Side-chain swaps in an antibody modelled against ribosomal protein uL22

An aspartate on an exposed loop is the landmark of this site, and aromatic side chains from both antibody chains gather around it in the starting design. It belongs to the target, uL22, a protein of the bacterial large ribosomal subunit. Every structure and binding effect here is a model's prediction, not an experimental finding.

Target sequence: MTATAALRHLRMSPRKLRPLCNEVRGKKVGDAVSFLMACRRKAAVPLLKLVRSAVANADRKGGVDVDNLYIRELLCDQGVTMKRWLTRAKGSASPILKRSSHLKVVLDEFTQ

Starting antibody Fv: VH: QVQLVESGGGVVQPGRSLRLSCAASGFTFSDKSMHWVRQAPGKGLEWVAIIKKNSKFKYYADSVKGRFTISRDNSKNTLHLQMNSLRAEDTAIYYCARTNGDDLLALLSYAMDVWGQGTTVTVSS VL: QSVLTQPPSVSEAPRQRVTISCSGSSSYIDRNTVNWYQQFPGKAPKLLIYYDNQRPSGVSDRFSGSKSGTSASLAISGLQSEDEAYYYCAAWDYDRRVVVFGGGTKLTVL

The predicted pose of the binder on its target:
């Protein structure tokens, strides 16, 4: 029994998200939520939202106990990168890359 | 609006059985985990059992394992506690309570946000 | 080992701040989330705080929860005579699959 959730077109670079993904991948849902709630980084907010959605999906299906769920997969893929231009006082423009990400979580039952 | 009402309490002799019921109204009963919590006269709260929205998952306090059975009938919005082999130590007010699964943090902490008024069970010779 | 310990009673003057502690064995409070309940005599308990520090809607912001080390705390600011009640901490014991209640604390407003 698995449950999934995704956040597409998240306006945050994979570089900020992947370290937290690595920290929570493989954790029981309760441990992952505890970690993300204590985390001060902005990237924790969308990850907590993603986990919340996946737990809600698992709960709707029935047949699973939330305490037996763990994060089996947590994927962070690069989305569309947009360019923006910053005009400097010296008369030049510097490109600003606005990266995006797609997140997907797969929850599974913690069984042997 | 949201309401839980317990019934089925009474006076029984040790070794006998009693069945408690809890009627729920004002919310989607089938979506919530439900608990029984008891309080002996002059004492603190003691958790008894939980049944998840999926009736497949049930957990009990050690003090009642093997003697008590929690169950639910989602079609009638009722929660039950079958209490067998009753002992004097089971004398208490029995409350039913709900955990709201719509809030992840409430779900994970087993927060009991709605309680009934309780029904009294007295086990005496 | 999963027993939660509360002082039997605390008291404080009106309009002051009081804290009620809830202690567990080594790492128990750190590993498990703590809920707080208020109970007036003859009434059912009421949820005040869940998941350490979350306040349900309808609960005054005079109530707050925190935890540090081996202990969780319920703080009540602007103390009022209506706050006289019993206060219980509780935790879901993840390993044992049970809810554990503390022994309760009687709050007296002087």

Antibody residues are marked HC (heavy chain) or LC (light chain) and numbered sequentially along each chain. Unmarked residues belong to the target.

The landmark is Asp67, which accepts hydrogen bonds from HC Tyr110 and LC Trp92. On the same loop, Asp65 meets HC Lys52 and HC Tyr59. Nearby, leucines from CDR-H3 lie against a largely nonpolar helical surface that includes Val33, Met37 and Val55. Each trial is compared with the parent, meaning the best design up to that point.

Trial 1. HC Leu104 to Ile and LC Tyr94 to Glu together leave predicted binding about the same. The branched isoleucine, in CDR-H3, stays on Val55 but trades Arg52 for Ala56. In CDR-L3, the tyrosine rests on Lys28 and Asp67 and hydrogen-bonds to the Asp67 backbone. Glutamate instead forms a salt bridge with Lys28, while bringing negative charge close to Asp67. Attraction and repulsion may cancel. The starting design remains the parent.

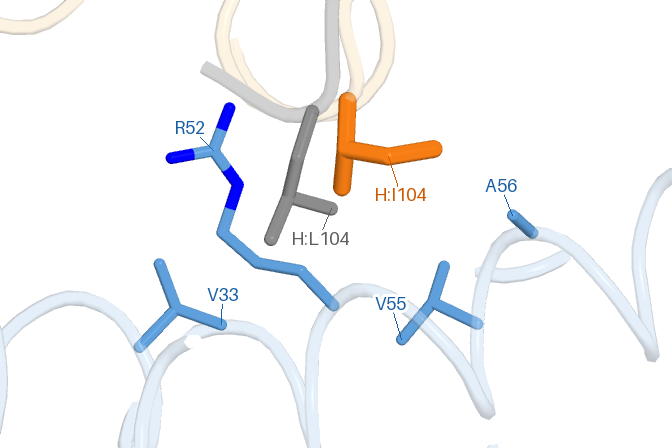
HC Leu104 to Ile near Val33, Arg52, Val55 and Ala56, with the old side chain gray, the new one orange and target residues blue. These views use one predicted model apiece and draw its polar contacts as dashes; the discussion ignores those that don't recur across predictions.

Trial 2. HC Gly101 to Asp, HC Asp102 to Asn and HC Leu104 to Phe are expected to help. Neither HC 101 nor HC 102 makes a lasting target contact, before or after. The phenylalanine keeps the leucine's contacts with Arg52 and Val55 and also reaches Val33. Elsewhere, HC Leu108 settles on Val66, and LC Arg97 packs on Asp67 and hydrogen-bonds to its backbone. A broad ring plausibly covers the helical surface better, though this trial alone cannot assign credit. All three swaps enter the parent.

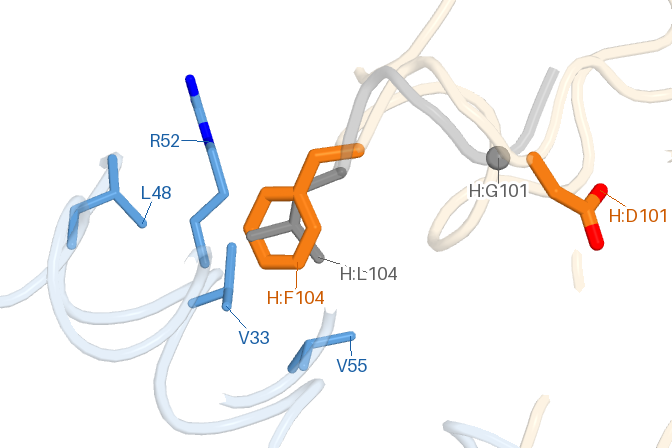
HC Leu104 to Phe and HC Gly101 to Asp, shown with Val33, Leu48, Arg52 and Val55.

Trial 3. For HC Asn54 to Thr with LC Arg97 to Tyr, the predicted effect is negative. HC 54, in CDR-H2, only grazes the target either way. The CDR-L3 arginine does much more, forming a salt bridge with Asp65 and hydrogen bonds to Asn68, Gln112 and the Asp67 backbone. Tyrosine retains only the bond to Asn68. Losing a long, positive hydrogen-bond donor beside an acidic loop is the likelier cause, and the parent stands.

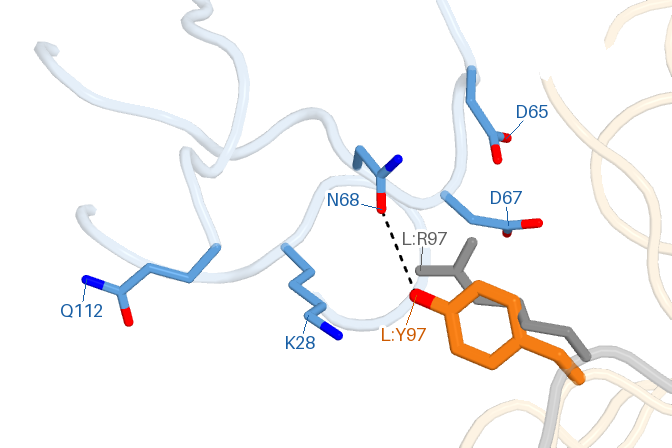
LC Arg97 to Tyr among Lys28, Asp65, Asp67, Asn68 and Gln112.

Trial 4. HC Lys52 to Ile is expected to hurt. The CDR-H2 lysine forms a salt bridge with Asp65, which a hydrocarbon side chain cannot replace. The antibody adopts a different pose, with the isoleucine against Ser34 and Ala38. This suggests that the charge pair helps set the antibody's orientation. The lysine stays.

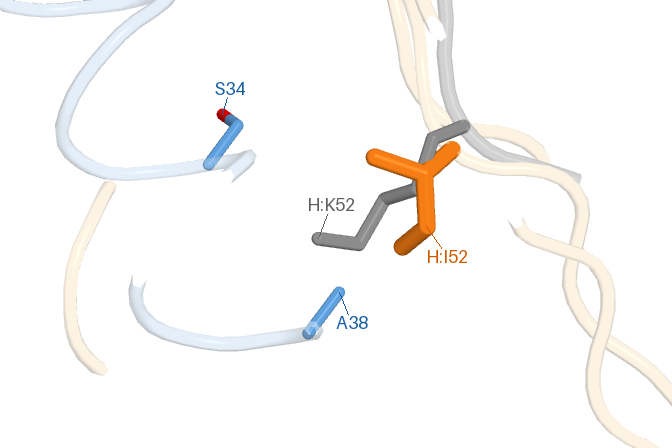
HC Lys52 to Ile near Ser34 and Ala38, with the old binder laid onto the new pose.

Trial 5. HC Phe57 to Tyr, LC Arg31 to Leu and LC Arg97 to Lys have a negative predicted effect. In CDR-H2, the tyrosine still covers Val64 and Asp65 but leaves Gly63. In CDR-L1, leucine removes a positive charge near Lys28 and finds no regular partner. LC Lys97 forms a salt bridge with Asp67, yet gives up the arginine's wider network. Charge alone may be insufficient there, although the other swaps could share the cost. None is kept.

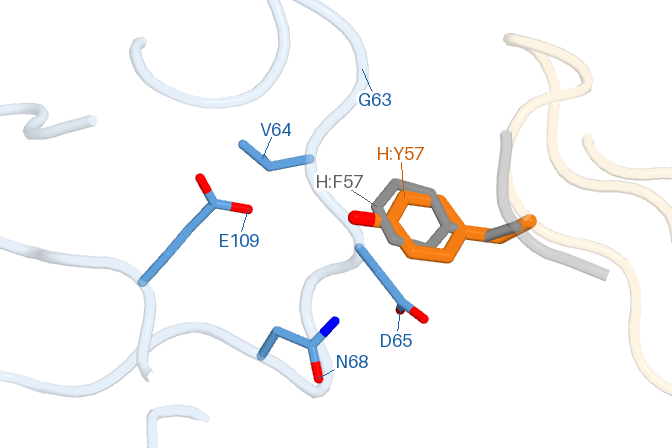
HC Phe57 to Tyr beside Gly63, Val64, Asp65, Asn68 and Glu109.

Trial 6. With LC Asp30 to Gly and LC Asp52 to Asn, the predicted effect is positive. LC 30, in CDR-L1, merely brushes Ser34 in both designs, and LC 52, in CDR-L2, has no stable contact in either. LC Arg97 even loses its hydrogen bond to Gln112, so the contacts do not explain the gain. Shedding negative charge may suit a site rich in aspartates. Both swaps are carried forward.

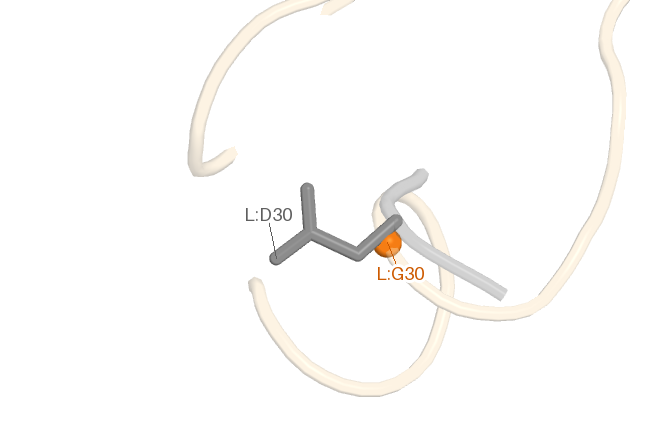
LC Asp30 to Gly, with no target residue close enough to be drawn.

Trial 7. HC Phe104 to Leu is expected to hurt badly. Leucine still touches Arg52 and Val55 but no longer reaches Val33. Despite some new contacts elsewhere, HC Leu108 leaves Val66, LC Tyr51 leaves Met37, and LC Arg97 loses its bond to the Asp67 backbone. This lone reversal isolates the ring's value, which probably lies in spanning the helical surface and steadying its neighbors. The parent keeps phenylalanine.

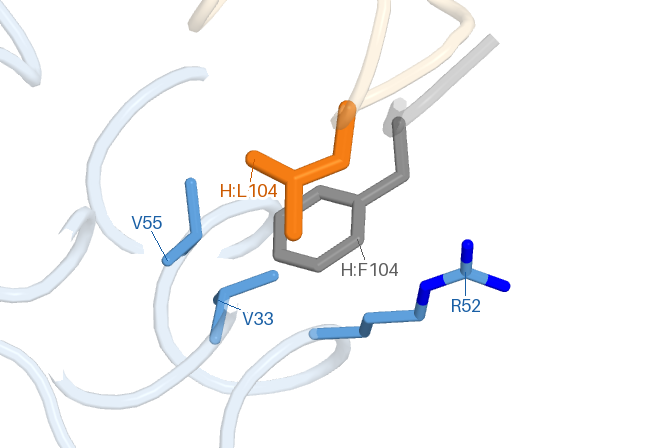
HC Phe104 to Leu against Val33, Arg52 and Val55.

Trial 8. HC Tyr59 to Phe plus LC Tyr51 to Leu has a strongly negative predicted effect. Both swaps remove a hydroxyl. In CDR-H2, HC 59 loses its hydrogen bond to Asp65 and now hardly meets that residue. In CDR-L2, LC 51 stays on Met37 but loses its bond to the Ser34 backbone. CDR-H3 contacts also shift, with HC Phe104 moving from Val33 and Val55 to Ala56. The hydroxyls may hold the interface in register, but their contributions cannot be separated. Both tyrosines remain.

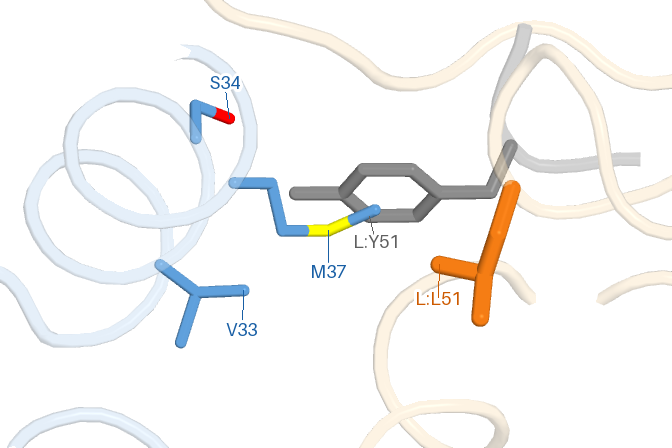
LC Tyr51 to Leu beside Val33, Ser34 and Met37.

Trial 9. LC Tyr94 to Gln is expected to help. The tyrosine's packing on Lys28 and Asp67 gives way to a hydrogen bond with Asp31. A neutral amide can donate to a carboxylate without bringing negative charge near Asp67, which may explain why it succeeds where the glutamate of trial 1, paired with another swap, brings no predicted gain. Glutamine joins the parent.

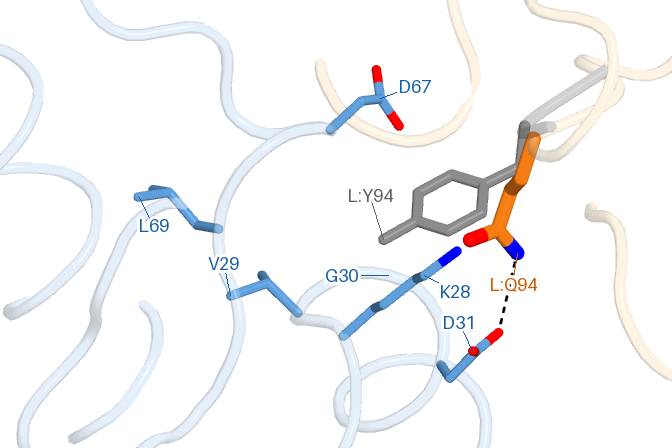
LC Tyr94 to Gln, shown with Lys28, Gly30, Asp31 and Asp67.

Trial 10. The predicted effect of HC Phe104 to Leu with HC Tyr110 to Gly is negative. The leucine touches Arg52 and Ala56 but neither Val33 nor Val55. Glycine, lacking a side chain, gives up the CDR-H3 tyrosine's packing and hydrogen bond on Asp67. New salt bridges, from HC Lys52 to Asp67 and LC Asp95 to Lys28, evidently do not compensate. Since the leucine is unfavorable alone, the glycine's own cost is unclear. The parent is unchanged.

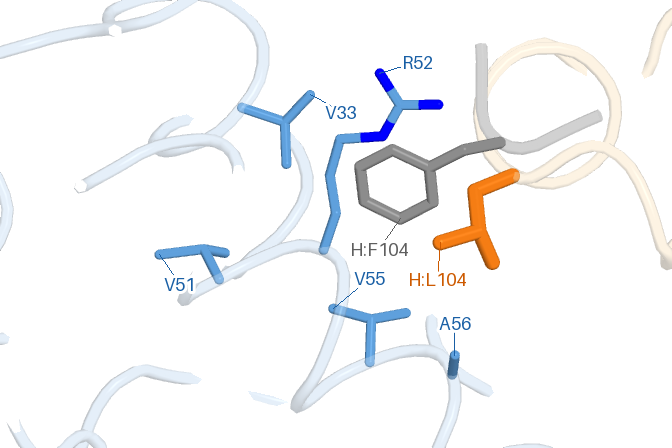
HC Phe104 to Leu near Val33, Val51, Arg52, Val55 and Ala56.

Trial 11. HC Tyr110 to His is expected to make little difference. The smaller ring keeps a hydrogen bond to Asp67 but no longer packs on it. The salt bridges gained in trial 10 appear again, while LC Trp92 and LC Arg97 lose their hydrogen bonds to Asp67. These changes seem to balance, suggesting some tolerance for another donor here. Tyrosine stays in the parent.

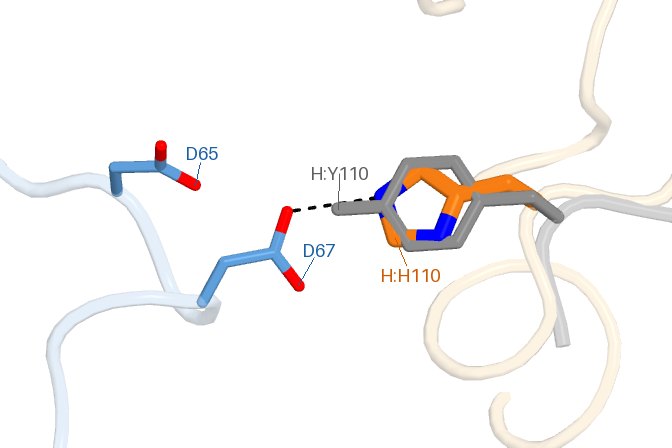
HC Tyr110 to His next to Asp65 and Asp67.

Trial 12. HC Lys52 to Asn and LC Gly30 to Thr are expected to hurt severely. The model cannot place this antibody with confidence, so its contacts are unknown. In the parent, the glycine only skims Ser34, while the lysine pairs with Asp65. Asparagine is shorter and uncharged, making the lost salt bridge the main suspect, in line with trial 4. The threonine may contribute too. Neither swap is retained.

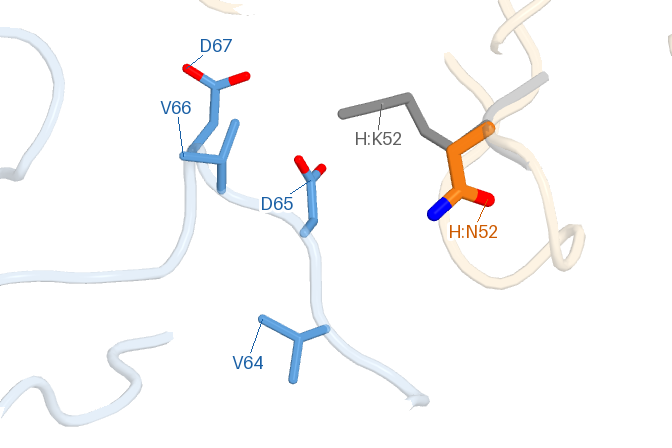
HC Lys52 to Asn near Val64, Asp65, Val66 and Asp67, with the variant laid onto the earlier design's pose.

Trial 13. For HC Tyr59 to Arg, HC Phe104 to Asn and HC Leu107 to Arg, the predicted effect is sharply negative. Again no reliable pose emerges. The swaps remove the tyrosine on Asp65, the ring on Val33 and Val55, and the CDR-H3 leucine on Val66. Polar or charged groups would be costly to bury against those valines, though no single swap can be blamed. The parent holds.

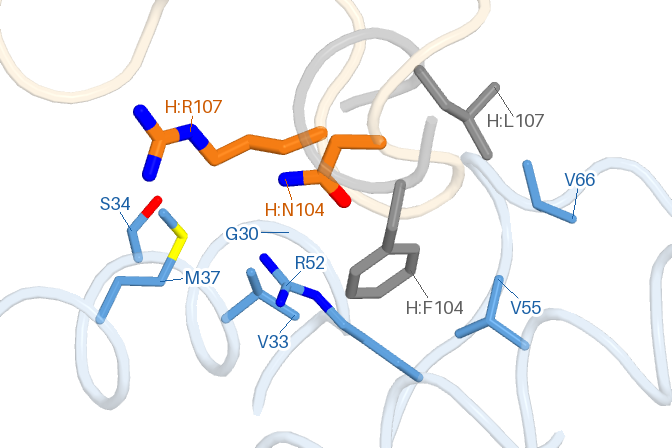
HC Phe104 to Asn and HC Leu107 to Arg, shown with Val33, Met37, Arg52, Val55 and Val66.

Trial 14. HC Phe104 to Leu, now alone in the parent carrying LC Gln94, is expected to hurt. Leucine again keeps Arg52 and Val55 but misses Val33, and LC Arg97 loses its packing and backbone bond at Asp67. The predicted penalty is milder than in trial 7 but points the same way. Phenylalanine is retained.

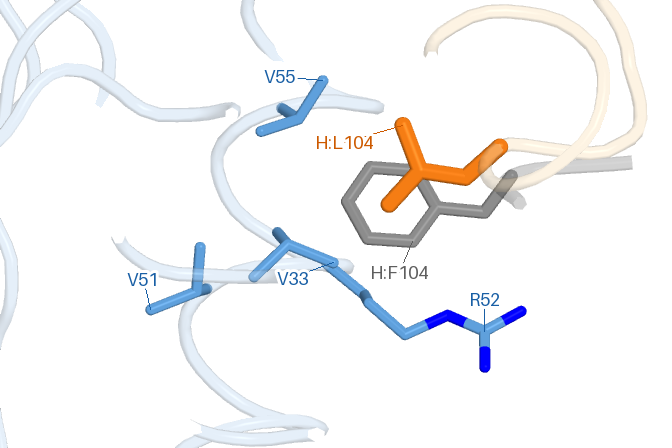
HC Phe104 to Leu facing Val33, Val51, Arg52 and Val55.

The best design overall comes from trial 9. It carries HC Asp101, HC Asn102, HC Phe104, LC Gly30, LC Asn52 and LC Gln94. Its interface is modelled with confidence, and it is predicted to bind far better than the starting design.

Final antibody Fv: VH: QVQLVESGGGVVQPGRSLRLSCAASGFTFSDKSMHWVRQAPGKGLEWVAIIKKNSKFKYYADSVKGRFTISRDNSKNTLHLQMNSLRAEDTAIYYCARTNDNDFLALLSYAMDVWGQGTTVTVSS VL: QSVLTQPPSVSEAPRQRVTISCSGSSSYIGRNTVNWYQQFPGKAPKLLIYYNNQRPSGVSDRFSGSKSGTSASLAISGLQSEDEAYYYCAAWDQDRRVVVFGGGTKLTVL

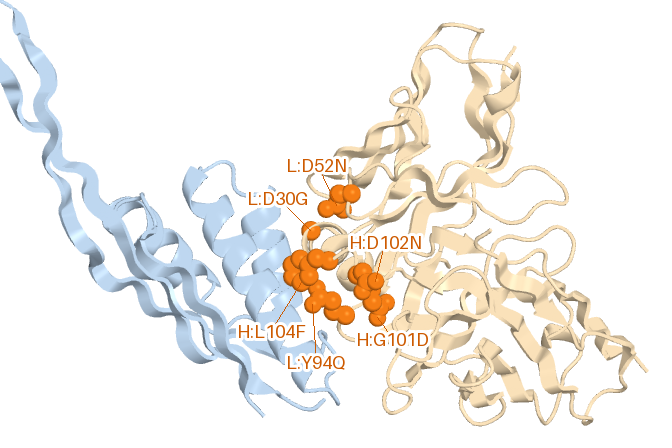
The whole final complex, with the target pale blue, the binder pale orange and side chains that differ from the start as orange spheres.

On this target, the predictions favor nonpolar cover for the helical surface and Val66. Phenylalanine at HC 104 spans Val33, Arg52 and Val55 better than leucine does, flanked by leucines at HC 105, 107 and 108. Around the acidic loop, they favor positive charges and hydrogen-bond donors: HC Lys52 and HC Tyr59 for Asp65, and LC Trp92, LC Arg97 and tyrosine or histidine at HC 110 for Asp67. At the edges, the favored design uses glutamine at LC 94 for Asp31, tyrosine at LC 51 for the Ser34 backbone, and no acids at LC 30 or 52.

The predictions argue most directly against shrinking HC 104 or removing the charge at HC 52. With less certainty, because the swaps come in groups, they also disfavor replacing LC Arg97, stripping the hydroxyls from HC Tyr59 and LC Tyr51, and putting polar side chains against the target's valines.